The target was a bacterial SpoU-type tRNA/rRNA methyltransferase domain protein: MKDIVLIAHNIRSTHNVGSLLRTAECLGVNDVYLTGYTPYPKIADDPRLPHLANKIHNQIAKTSLGAEQYLQIIANQSLSGCINVLKRRGYEIVGLEQTNDSIDILDFKPPKALALIVGNERYGIDNDTLKLCDKVIQIPMKGRKESLNVVQATAVALYGISYLKTTFSIPNKA

The starting design was a 65-residue minibinder: HRRFPRMTRRERLRELLKEAREQQRAQRENGGDDDSPPFDAAFDALLDLISRLLAAEREEEEARR

Predicted structure:
């Protein structure tokens, strides 16, 4: 029915990746894309040296607290490729970033299928990536001291988007 | 009548925003890092608040059925 995918693009910190994975699992997001230079936990057919993959996995697990086991994690793929596949499957691509044209999250009406892109802790989502988004939403700020860390912003945004996606029973089954 | 004084979706989102902003403001005033133990404890509380808001919404949905 309604479906939310998280795309974490160019996240620097294994600490933040783990927190994002725990957030995604808590909010019922099943698919998480870790793109660009975002560190990622061990995956099937991992291309990394085993010691490096294990080190990064253990760093992420400190904050994910096992959530990665319940998620489908897609890594080692290009962002534009992931976006193209998601668009063909009917997902609206939505960036979480403050821009001149961004929609206040309080006013955003989420579609039935949505992929949320969150970006670098310091630099946010680059302009080339924003051009690939169908819409951009923001969390309103009252000044620089109130700007949220990417993990907090993602948790707020996912709540704001996901709670409207109710599961319904199919009536013809009985 | 019996739907009041239940929180609206927008009210719940505002409460969550308020908590998250308070966490970030406190962290920046203390000069703390986003990956510090105090930040992690505050973020755990934010996720717990989210879980409670979702549970309240599910209870309201079930009550309508």

The binder laid two helices and their connecting loop against the target. Helix 1 ran past the target's Leu106, Ile139 and the loop around Glu146, helix 2 passed its Arg22 and Leu27, and both met the target helix bearing Gln152 and Tyr159. No binder here was made or assayed, so every structure and binding effect is a prediction. Each mutant was compared with its parent, the best design up to that point.

The first swap, R9F, replaced a helix 1 arginine that hydrogen-bonded to the backbone of target Tyr159 and lay against Tyr163 and Leu164. Predicted binding was far weaker, with no reliable placement of the binder. Phenylalanine cannot donate that hydrogen bond, a likely reason.

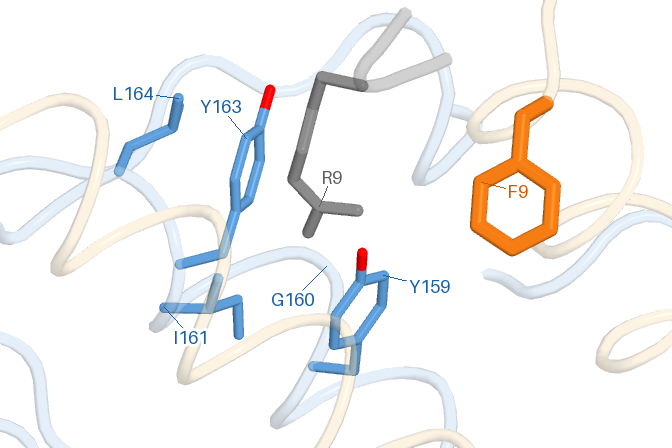
R9F overlaid on the parent's pose near target Tyr159, Tyr163 and Leu164, with the old side chain gray, the new one orange and target residues blue. Here and below, any dashes link polar atoms that lie close in one sampled model; some don't hold up in repeat predictions, and the text doesn't count them.

L53I changed a helix 2 leucine resting on target Tyr159. The calculation strongly disfavored it and found no dependable binding mode. Isoleucine branches closer to the backbone and may have fitted this spot poorly.

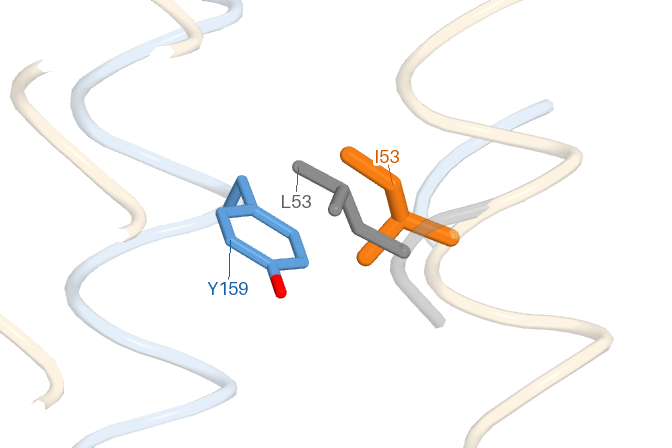
L53I beside target Tyr159.

D35E/L53H altered the same leucine and a loop aspartate touching target His15. This mutant ranked better and became the parent. Glu35 kept the His15 contact and added a hydrogen bond to target Ser13, plausibly through its longer reach. His53 stayed on Tyr159, joined by the binder's Ile50. Neither swap can be credited alone.

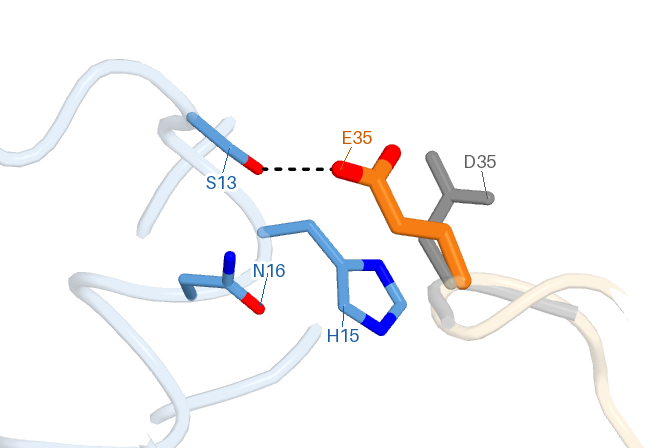
D35E with target Ser13, His15 and Asn16.

In R12E/E57A, both original residues touched target Tyr159, Arg12 from helix 1 and Glu57, with a hydrogen bond, from helix 2. The pair was predicted to destabilize the complex greatly. Both replacements contacted target Tyr163 instead, Glu12 through a hydrogen bond, which apparently did not make up for leaving Tyr159.

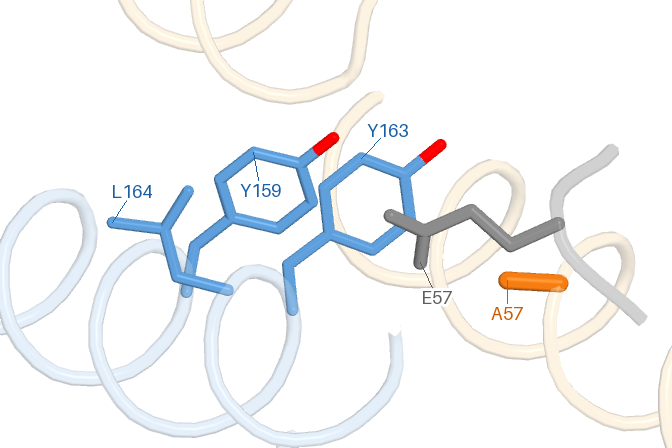
E57A near target Tyr159, Tyr163 and Leu164.

L13F/D40N enlarged a helix 1 leucine nestled against target Ile105, Leu106 and Gly160, and neutralized a helix 2 aspartate hydrogen-bonded to target His15. It ranked far worse. Phe13 additionally reached Val156 and Tyr159, but Asn40 lost its hold, and the salt bridge from binder Arg10 to target Asp107 disappeared. The lost polar contacts may have outweighed the added packing.

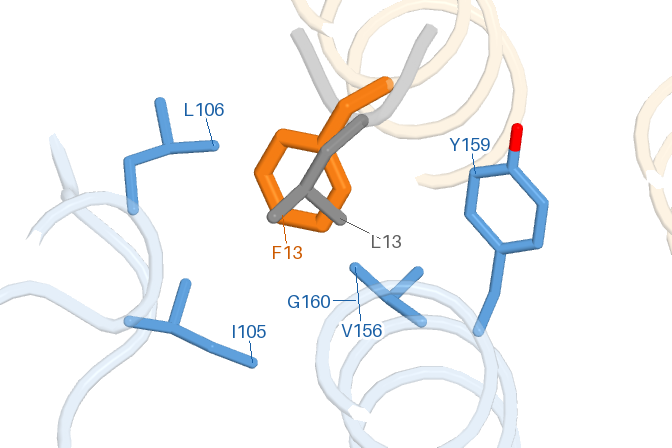
L13F among target Ile105, Leu106, Val156, Tyr159 and Gly160.

R21Y/R58L replaced Arg21 in helix 1, which hydrogen-bonded to the backbone of target Pro140 and touched Glu146, and Arg58 in helix 2, which had no lasting partner. Predicted binding fell sharply, and the binder's position became uncertain. Losing Arg21's backbone bond is the likelier cause, though the swaps were not separated.

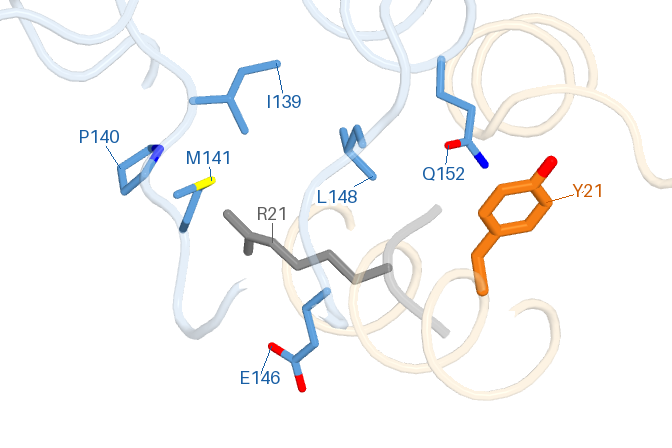
R21Y overlaid on the parent's pose near target Pro140, Met141 and Glu146.

D40N, now alone, again changed the aspartate bonded to target His15. It was heavily disfavored by the calculation. Asn40 kept the hydrogen bond this time, so the contacts do not explain the result, but the negative charge may matter. This swap could also account for the poor showing of L13F/D40N, leaving Phe13's effect unknown.

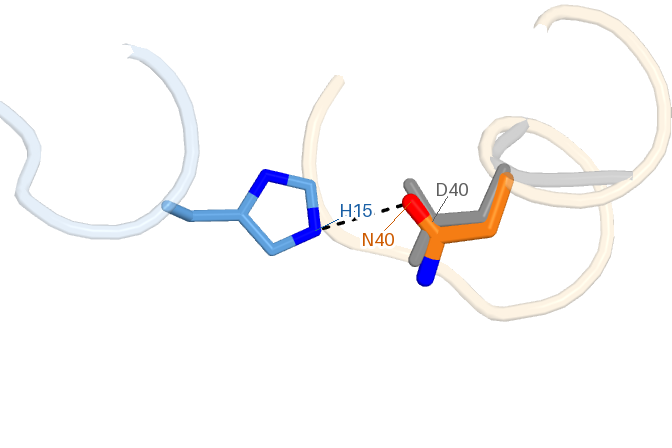
D40N beside target His15.

L17A/D44S shortened a helix 1 leucine contacting target Ile139 and Val156, and a helix 2 aspartate salt-bridged to target Arg22. The mutant ranked far below its parent and could not be placed reliably. Alanine probably left a hydrophobic gap, while serine offered arginine no countercharge.

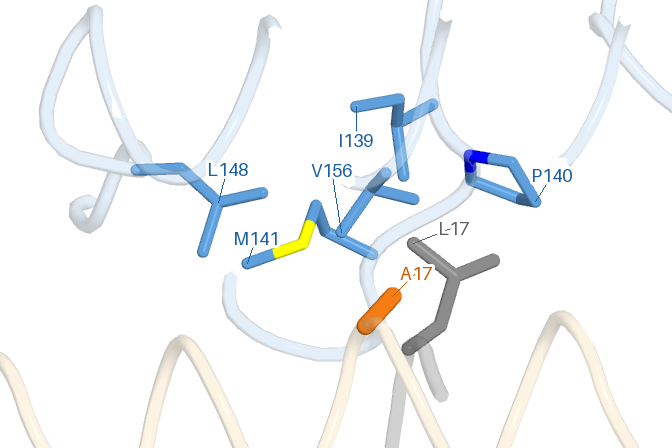
L17A near target Ile139, Pro140 and Val156.

E35Y/L54Y put tyrosines in place of the loop glutamate at target Ser13 and His15 and a helix 2 leucine on target Tyr159. Predicted binding was much weaker, and no trustworthy complex emerged. Either ring may have been too bulky, and Tyr35 also gave up the acidic group that bonded to Ser13.

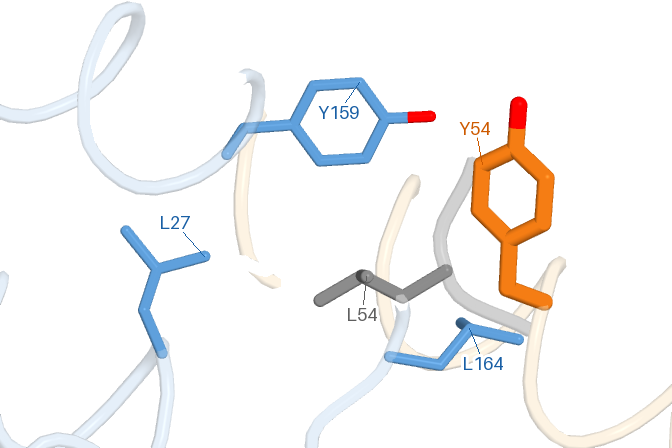
L54Y overlaid on the parent's pose near target Leu27, Tyr159 and Leu164.

R25G/R28M removed two arginines late in helix 1. Arg25 formed a salt bridge with target Glu146, and Arg28 hydrogen-bonded to the backbone of target Arg144, Lys145 and Ser147. A large destabilization was predicted, with the binding mode unresolved. Neither replacement side chain can make such bonds, and glycine may also have loosened the helix.

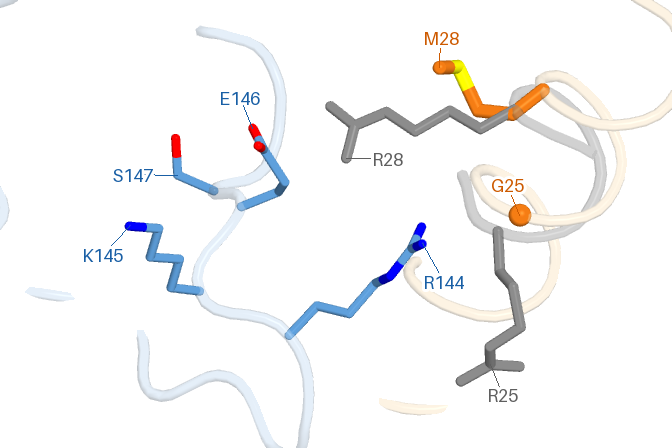
R25G and R28M by the target loop from Arg144 to Ser147.

E35R/R58M reversed the charge facing target Ser13 and His15 and replaced the unengaged Arg58. It ranked worse. Arg35 still touched His15 but lost the Ser13 hydrogen bond, and Met58 gained a contact with target Leu164. As with E35Y/L54Y, the result is consistent with a preference for an acid at binder position 35.

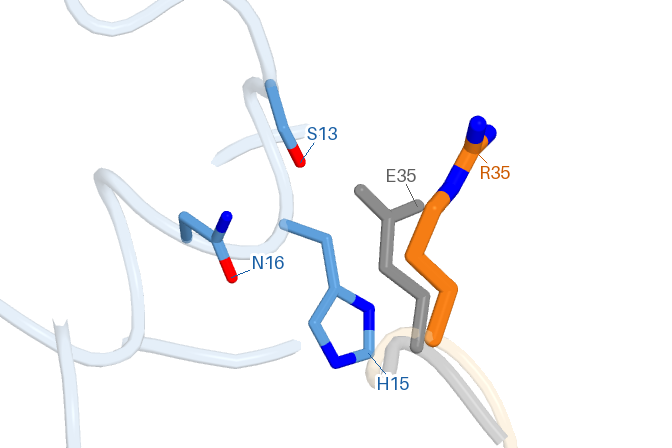
E35R with target Ser13, His15 and Asn16.

S51L changed a helix 2 serine that only grazed target Cys26. It was predicted to stabilize the complex and was carried forward. Leu51 itself just brushed Cys26 and Leu27, but the binder's Leu47 now settled against both. The benefit may have been indirect, with helix-friendly leucine helping to seat its neighbor.

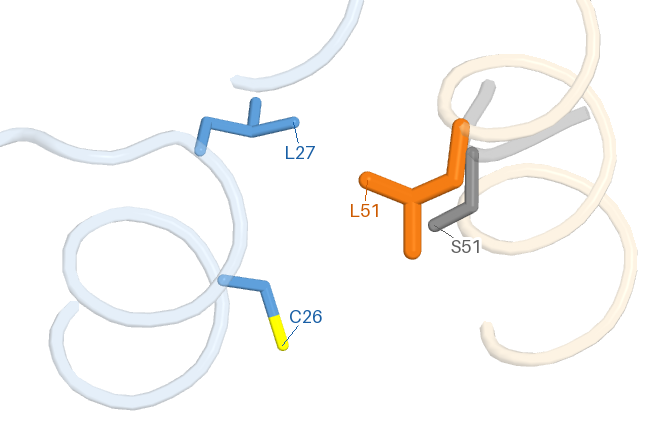
S51L near target Cys26 and Leu27.

R9Y/D44E changed Arg9, which in this parent bonded to the backbone of target Gly160 and touched Tyr163, and lengthened the aspartate paired with target Arg22. The calculation strongly disfavored the mutant and gave no credible placement. A ring at position 9 echoed R9F, so the result says little about whether Glu44 was tolerated.

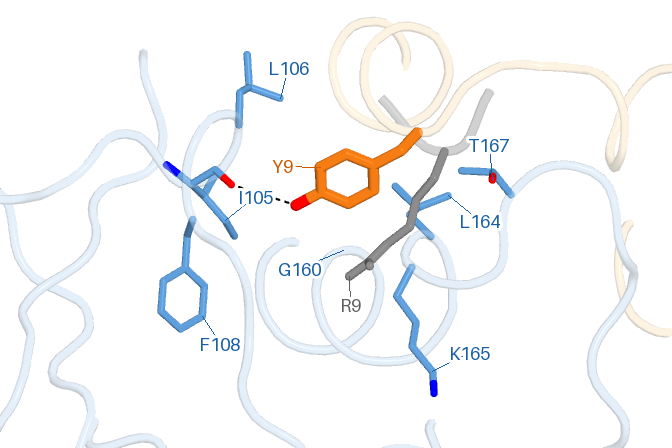
R9Y near target Leu106, Gly160 and Leu164.

L17I/L54I reshaped two leucines, Leu17 against target Ile139 and Val156, and Leu54 against target Tyr159. Predicted binding was stronger, making this the new parent. Ile17 kept Ile139 and traded Val156 for Leu106 and Pro140, while Ile54 remained on Tyr159. The binder's Gln24 gained a hydrogen bond to the backbone of target Ser147 as Arg28 lost one. Helix 1 may have sat more snugly, though either swap could be responsible.

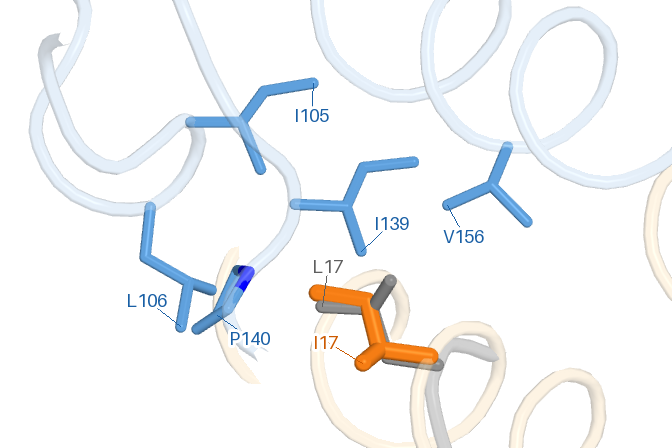
L17I among target Leu106, Ile139, Pro140 and Val156.

R10W replaced a helix 1 arginine that touched target Leu106, hydrogen-bonded to its backbone and formed a salt bridge with Asp107. The ranking dropped steeply. Trp10 kept only the packing against Leu106, and the binder's Arg9 let go of target Tyr159. This position probably needed arginine's charge and hydrogen bonding more than a large nonpolar surface.

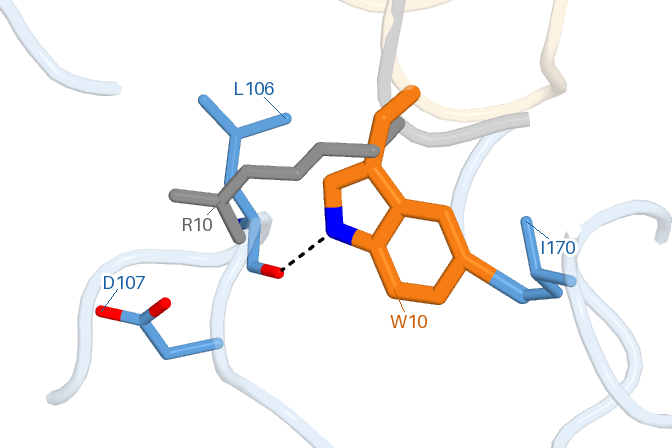
R10W with target Leu106 and Asp107.

Q24D/F39Y changed the glutamine that bonded to target Ser147 and touched Leu148, along with a helix 2 phenylalanine lying on target Asn149 and Gln152. Predicted binding was far weaker. Asp24 retained only Leu148, and Tyr39 made no persistent contact. Aspartate may have been too short for the backbone bond, and the added hydroxyl may have dislodged the ring.

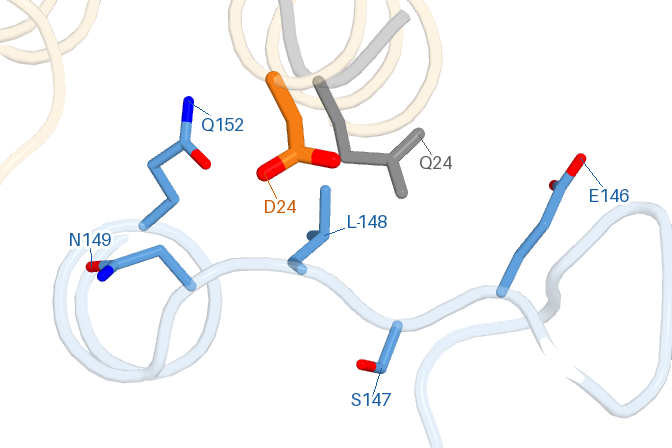
Q24D near target Ser147, Leu148 and Asn149.

The best design overall carried L17I/D35E/S51L/L53H/L54I and ranked far better than the start, with a confidently predicted interface: HRRFPRMTRRERLRELIKEAREQQRAQRENGGDDESPPFDAAFDALLDLILRHIAAEREEEEARR

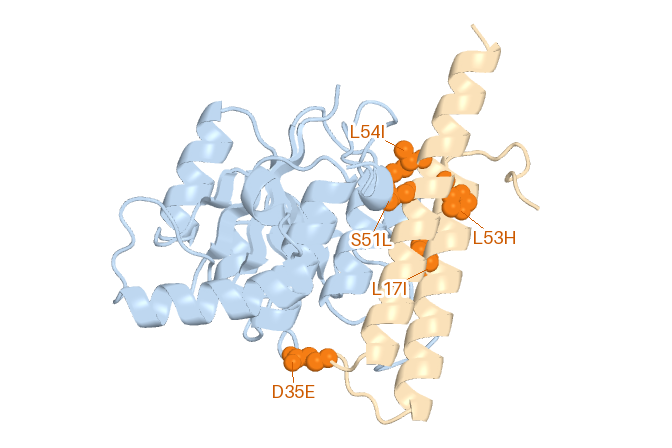
The final complex, with the target pale blue, the binder pale orange and side chains that differ from the start shown as orange spheres.

For this target, the predictions favor a hydrophobic core bordered by specific polar contacts. In the core, binder Leu13 and Ile17 covered the target's Leu106 and Ile139 patch, Leu47 and Ile50 met Leu27 with Leu51 alongside, and Ile54 rested on Tyr159. Binder Phe39 and Phe43 lay against target Gln152, although position 43 was never varied.

At the border, the predictions favor arginine at binder positions 9 and 10, for the target backbone near Tyr159 and Leu106 and for Asp107, and an acid at 40 facing His15. Paired swaps suggest, less firmly, keeping binder Arg21, Gln24, Arg25 and Arg28 along the target loop from Pro140 to Leu148, Glu35 at Ser13, Asp44 at Arg22, and Arg12 and Glu57 at Tyr159. The calculation disfavors trading the interface arginines for aromatic rings, neutralizing the acids and placing isoleucine at 53, and it probably disfavors shrinking position 17.